An arginine on a loop of the target, a DUF6265 domain-containing protein from Sphingomonadales, was hydrogen-bonded by backbone groups from both chains of the starting antibody Fv. The rest of the site spread across neighbouring strands and loops. All structures and binding outcomes described here were computed predictions, and none was measured experimentally.

The target sequence was: MHRQYWIASTACMALALPASAQESDLGWLVGKWCTEKSEAARTTTCETWTPIGNGVMRGLGKTLHERYITIDEQMEIRRDGEGFVLHSEPIRQKPTNFFARGVQPAMAVRFENRAHDYPQVVRYWREGDMLMAEISLADGSKPRRWTYRREPVPE

The starting Fv, numbered sequentially along each chain, was: VH: QVQLVQSGAEVKKPGASVKVSCKASGYTDDDYGITWVRQAPGQGLEWMGWIDPYIGSTNYAQRLQGRVTMTTDTSTSTAYMELRSLRSDDTAVYYCARHKALGLNGAIVWFDPWGQGTLVTVSS VL: DIQMTQSPSSLSASVGDRVTITCRASQSIRNYLNWYQQKPGKAPKLLISAASVLESGVPSRFSGSGSGTDFTLTISSLQPDDFATYYCQQAYGSEFTFGQGTKLEIK

In silico complex, binder last:
Amino acid sequence: MHRQYWIASTACMALALPASAQESDLGWLVGKWCTEKSEAARTTTCETWTPIGNGVMRGLGKTLHERYITIDEQMEIRRDGEGFVLHSEPIRQKPTNFFARGVQPAMAVRFENRAHDYPQVVRYWREGDMLMAEISLADGSKPRRWTYRREPVPE
Amino acid sequence: QVQLVQSGAEVKKPGASVKVSCKASGYTDDDYGITWVRQAPGQGLEWMGWIDPYIGSTNYAQRLQGRVTMTTDTSTSTAYMELRSLRSDDTAVYYCARHKALGLNGAIVWFDPWGQGTLVTVSS
Amino acid sequence: DIQMTQSPSSLSASVGDRVTITCRASQSIRNYLNWYQQKPGKAPKLLISAASVLESGVPSRFSGSGSGTDFTLTISSLQPDDFATYYCQQAYGSEFTFGQGTKLEIK
């Protein structure tokens, strides 16, 4: 399906490739991304990713709970050869590195650390206007997934 | 609405083991865990540990390491806490509670709802 | 291991009084603190999560505040139903420890 659409509209072909295929900076990940509010937990989870600056792309995980905001995780993505390293510093947990080796697919990145007990894989990818995030074991088992929508920039 | 129903009261001798059950009803989402808390007569609450049934990981209070085992049976939505080598000071009401967490890594944690409690009496 | 110290251990108050219970952590726990109410013979009931977030169904006379090491539970106008023991509980460390409790008696 996806490869069949690749040739479709002339405008889409010309526009997307130079900018959106910029694997080098993961520009498609940039923004403030939030889940829909969970009524059971009364929360919204957000990830904010900055454009790359000085070789580093910074990420911040937050939870909004009844107008209170907590910082859950600080993250950085750095270039490592043709790939990337995700450095994750979750609240109360040891910092951990995950590796995306080599060139990544368009609008997707897969970070892995098989030496970690859980998760061993962290994935981000786009589905239309949404950002998907998933963690799992290396074989894809025990997945946990978040569906994020882009938040507008505050005025 | 999720309810937690615990097994009945038990009387044990020192050196024995006890296994308390906690059945979740009205909700079958096993993405959440179960925490165990006990309360000796006239005393405060003591956290014992929790289990994440999805990944199978446990985290026990250091004071209970080696004596406690927490397990789950996801097919019956039941959690179990086993305490071995019982002493008289293990006499307490044992509570299970849903271990709720927020954020990508469980940064905010609280316990809600709670089971009704199970009295375990350890006497010679 | 994070120690939680509640104050006072017990107190008596009249209906209509403003009651304040404090909880101190041995190190910063940011806002990762919960408050529970327990009546005799009953399981604890969650009142407040994340230091200040009131649980659904809890009366608005209850409020929580604080961050870091010092936290406060306030009952703005005490009611007869508020006779109970109150516990704070930290959720910052690898173990989730409780304060020793505060018994609130109504005169």

Heavy Y54L, in CDR-H2, produced looser predicted binding than the starting design, which was the first baseline. The tyrosine had rested against target K142 and P143 and hydrogen-bonded to the backbone of P143. Leucine lacks both the ring and the hydroxyl, which may explain the loss, although the variant could not be placed reliably.

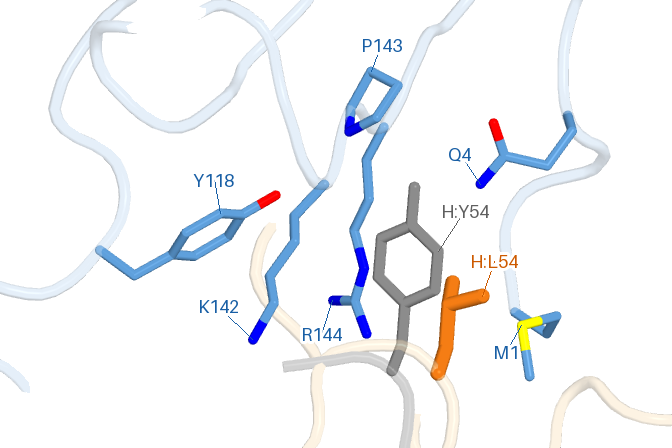
Heavy Y54L near target K142, P143 and R144, with the old side chain in gray, the new one in orange and target residues in blue. These views use one predicted model apiece and draw its polar contacts as dashes; the text follows the consensus of the predictions, so the two can differ.

The complex bearing heavy L102G+A107G was likely looser than the baseline. In CDR-H3, L102 had lain against target T43 and H65, while A107 had touched D72 and bonded to R92 through its backbone. No dependable structure emerged. Two glycines would remove packing surface and loosen the loop, but their effects could not be separated.

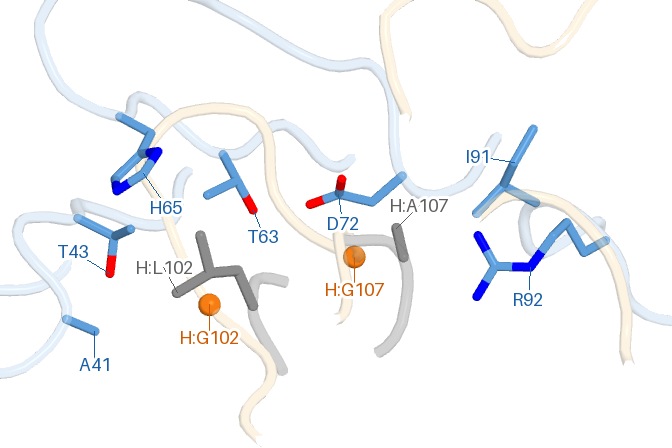
Heavy L102G+A107G laid onto the baseline pose, near target T43, H65, D72 and R92.

For heavy L104K+light G93A, the computed outcome was strongly positive. The CDR-H3 leucine had packed against target T45 and W146. Lysine kept the W146 contact and added a salt bridge to E47, suiting a spot where an aromatic ring adjoins an acid. Light residue 93 only grazed target R92 in either form, while new packing appeared elsewhere, including heavy W110 against H65. The salt bridge was a plausible cause, though untested alone, and both mutations entered the baseline.

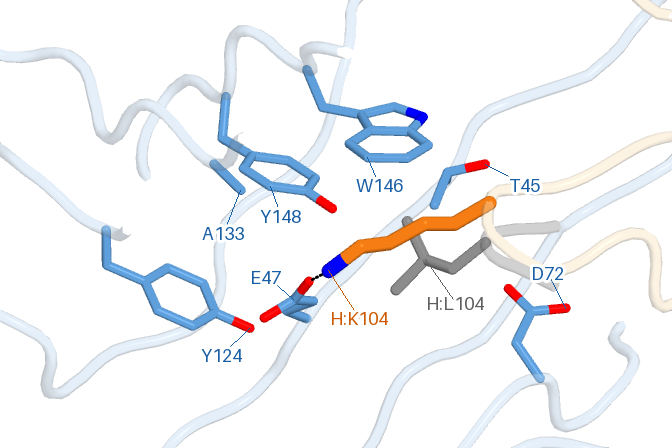
Heavy L104K near target T45, E47 and W146.

Light Y32P+F96W produced much looser predicted binding than this new baseline. In CDR-L1, Y32 had covered target T70 and I91 and hydrogen-bonded to the backbone of I71; in CDR-L3, F96 had leaned on R92. The binding geometry of the variant was uncertain. Proline cannot reproduce the tyrosine's reach, and tryptophan might have crowded the arginine, so either could have contributed.

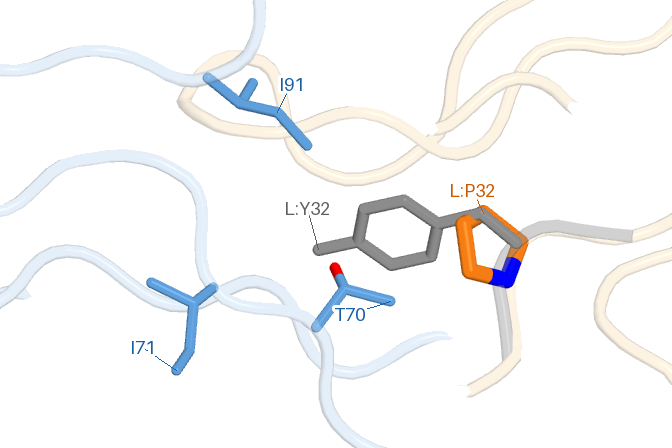
Light Y32P laid onto the baseline pose, near target T70, I71 and I91.

With heavy Y54R+light Y92E, the complex was likely far looser than the baseline. Heavy R54 retained the backbone bond to target K142, but lost the tyrosine's packing and its bond to P143, and brought a positive charge close to R144. Light residue 92 remained marginal to target I91 and R92. Together with Y54L, this suggested that the basic patch preferred tyrosine, although the light mutation may have shared in the loss.

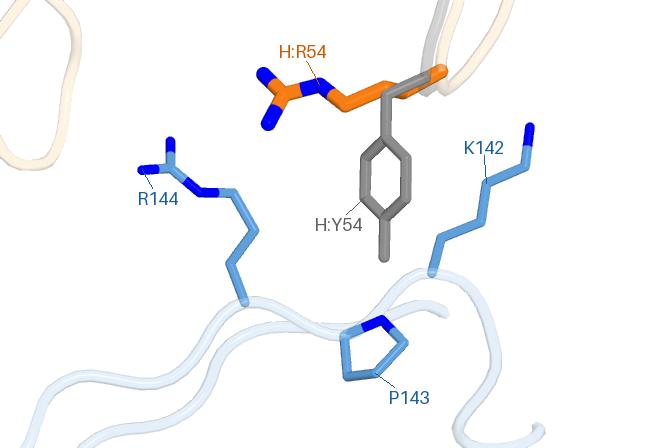
Heavy Y54R near target K142, P143 and R144.

The computed effect of light N31M+A93D was negative. N31 had only brushed target Y68, I69 and T70, whereas methionine settled against T70. Aspartate at light 93 formed no salt bridge with the nearby target R92, and heavy L102 replaced heavy W110 against H65. These modest changes offered no clear explanation.

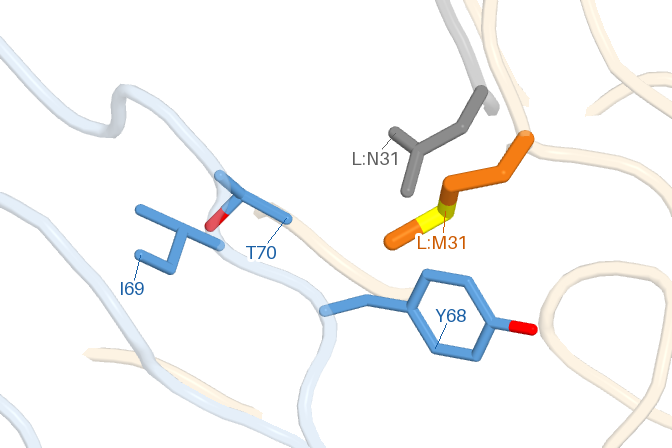
Light N31M near target Y68, I69 and T70.

Heavy N105G gave much weaker predicted binding than the baseline. This CDR-H3 asparagine had hydrogen-bonded to target E73 and packed against P90. Glycine can do neither through a side chain, and the variant found no trustworthy placement. As a lone mutation, it pointed to the asparagine as an anchor for the loop.

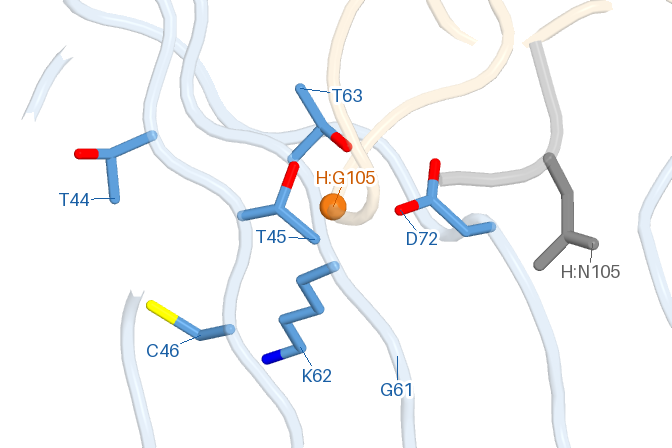
Heavy N105G laid onto the baseline pose, near target T45, T63 and D72.

A complex carrying heavy G103L+light A50V was likely much looser than the baseline. Heavy G103 had skimmed target T45, T63 and D72, but leucine merely grazed W146. In CDR-L2, valine came faintly against target H65, Y68 and T70, where alanine had made no lasting contact. Light Y92 gained packing on I91, but heavy L102, A107 and I108 lost theirs on A41, I91 and H65, respectively. The added bulk probably disturbed the seating of CDR-H3.

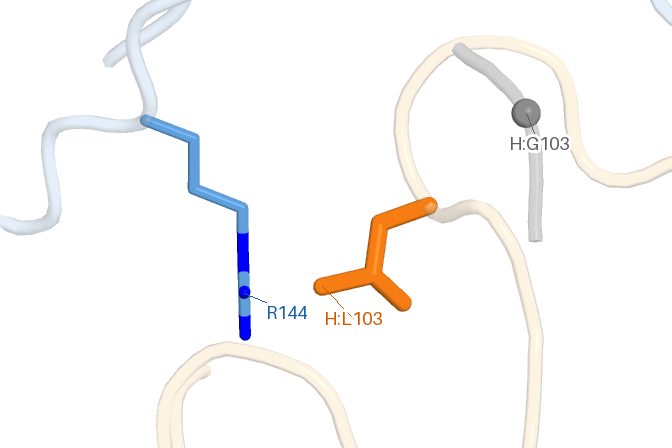
Heavy G103L, with the baseline binder laid onto the new pose, near target R144.

For heavy W110Y+light A91T, the computed outcome was positive. The smaller ring at heavy 110 gave up the contact with target H65, and light T91 preserved the backbone bond to R92. Heavy A107 left I91, while the backbone of heavy N105 gained a hydrogen bond to D72. The benefit may therefore have come indirectly, through a resettled CDR-H3. Both mutations were carried forward.

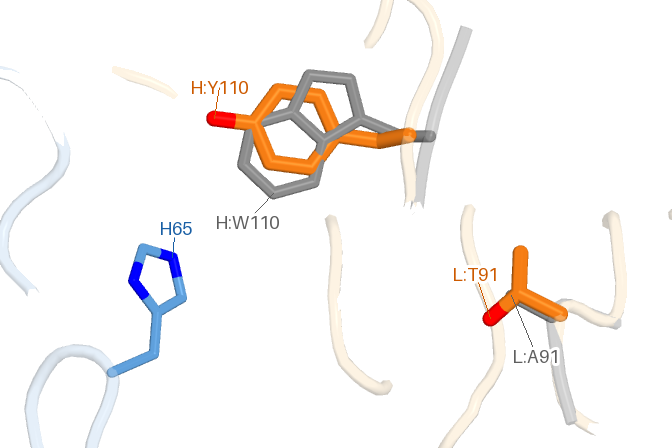
Heavy W110Y+light A91T near target H65.

Light S52R, in CDR-L2, produced tighter predicted binding than the updated baseline. Serine had both touched and hydrogen-bonded to target Y68; arginine kept only the packing, for which its long side chain suits an aromatic ring. Elsewhere, heavy N105 engaged D72 more fully and light N31 bonded to the backbone of I69. The local contacts alone did not explain the gain, which may have reflected a better overall fit. This variant became the baseline.

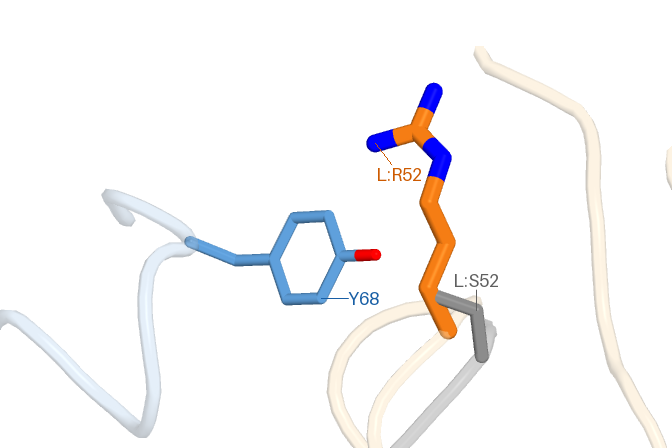
Light S52R beside target Y68.

The complex with heavy G106S was likely far looser than the baseline. The glycine backbone had hydrogen-bonded to target R92, whereas serine only brushed Q93. The binder shifted, heavy N105 lost its bonds to D72, and heavy Y54 no longer packed against P143. This part of CDR-H3 apparently needed either the small size of glycine or a backbone conformation that glycine readily adopts.

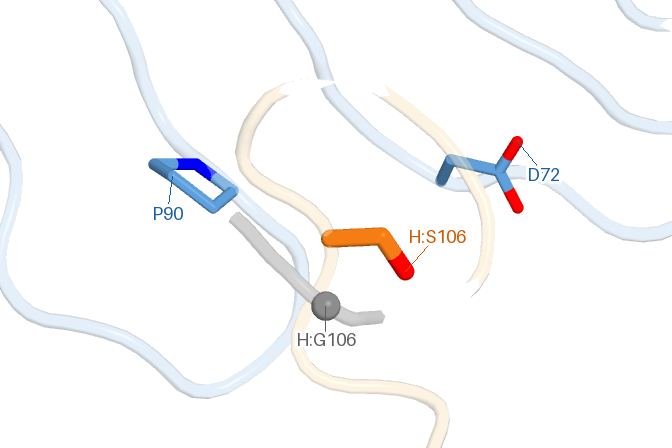
Heavy G106S, with the baseline binder laid onto the new pose, near target D72 and P90.

The computed result for heavy N105G+A107G was strongly negative. In this baseline, N105 hydrogen-bonded to target D72 and E73 and packed against P90, while A107 rested on T70 and D72 and bonded to D72 through its backbone. The variant could not be positioned with confidence, consistent with the earlier removal of the asparagine alone.

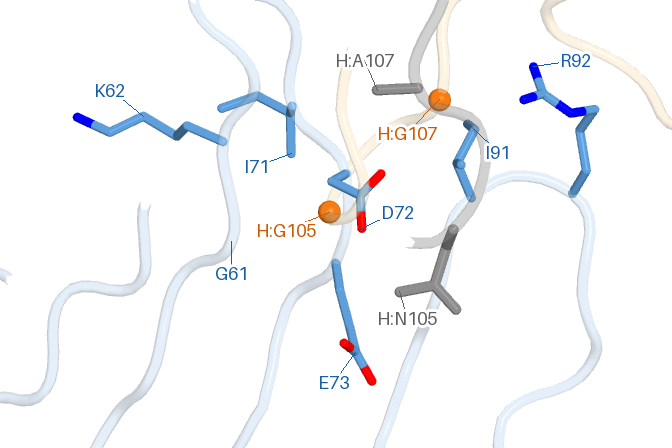
Heavy N105G+A107G laid onto the baseline pose, near target D72, E73 and R92.

Heavy L102F+I108V gave predicted binding about equivalent to the baseline. Phenylalanine occupied the leucine's place against target A41 and T43. Valine kept the isoleucine's contacts with H65 and T70 and also touched T63, while heavy N105 gained bonds to R92 and Q93. These positions seemed to tolerate nonpolar side chains of different sizes, at least in this pairing, and the baseline was retained.

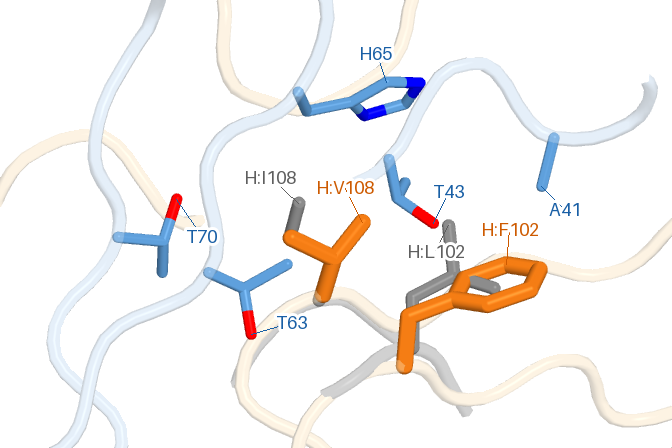
Heavy L102F+I108V near target A41, T43, T63, H65 and T70.

With heavy N105G+G106S, the complex was likely much looser than the baseline. The pair removed the amide that engaged target D72 and E73 and altered the residue whose backbone held R92. No reliable arrangement was obtained, and each mutation had already been strongly unfavorable alone.

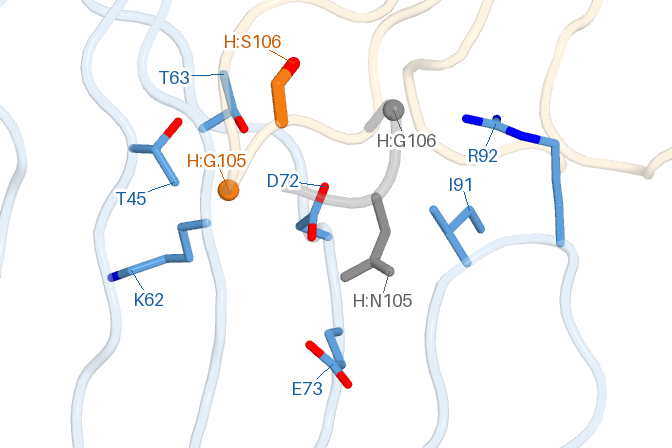
Heavy N105G+G106S laid onto the baseline pose, near target D72, E73 and R92.

The computed effect of heavy A107G alone was negative. Glycine kept the backbone bond to target D72 but lost the alanine's packing against T70 and D72. Heavy N105 also lost its bonds to D72, as did light N31 to T70. The methyl group probably steadied the surrounding hydrogen bonds, in keeping with the losses in both double mutants containing A107G.

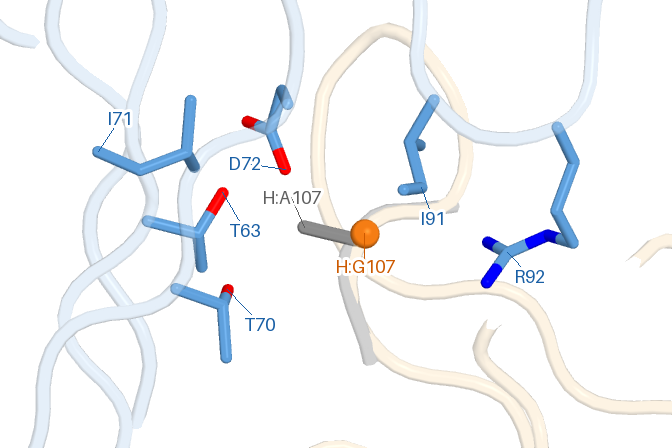
Heavy A107G near target T70, D72 and R92.

The best design overall combined heavy L104K+W110Y with light S52R+A91T+G93A. It was predicted to bind far better than the starting Fv, with a confidently modelled interface.

Its sequence was: VH: QVQLVQSGAEVKKPGASVKVSCKASGYTDDDYGITWVRQAPGQGLEWMGWIDPYIGSTNYAQRLQGRVTMTTDTSTSTAYMELRSLRSDDTAVYYCARHKALGKNGAIVYFDPWGQGTLVTVSS VL: DIQMTQSPSSLSASVGDRVTITCRASQSIRNYLNWYQQKPGKAPKLLISAARVLESGVPSRFSGSGSGTDFTLTISSLQPDDFATYYCQQTYASEFTFGQGTKLEIK

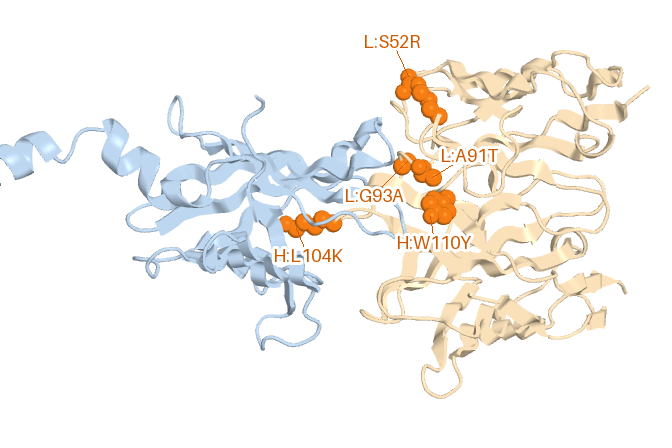
The final complex, with the target in pale blue, the binder in pale orange and side chains differing from the start as orange spheres.

Taken together, the predictions favored a precisely shaped CDR-H3: lysine at heavy 104 between target E47 and W146, asparagine at 105 against D72 and E73, glycine at 106 with its backbone meeting R92, and alanine at 107 over T70 and D72. Nonpolar side chains suited heavy 102 and 108. Around target K142 to R144, they favored tyrosine at heavy 54, with heavy D52 pairing with R144 in the final model. On the light chain, they favored arginine at 52 against target Y68 and supported keeping Y32 over T70 and I91, F96 against R92, and the backbone bond from residue 91 to that same arginine. The clearest changes to avoid were leucine at heavy 54, glycine at heavy 105 or 107, and serine at heavy 106. Evidence from paired mutations also argued against a positive charge beside target R144 and added bulk at heavy 103 and light 50.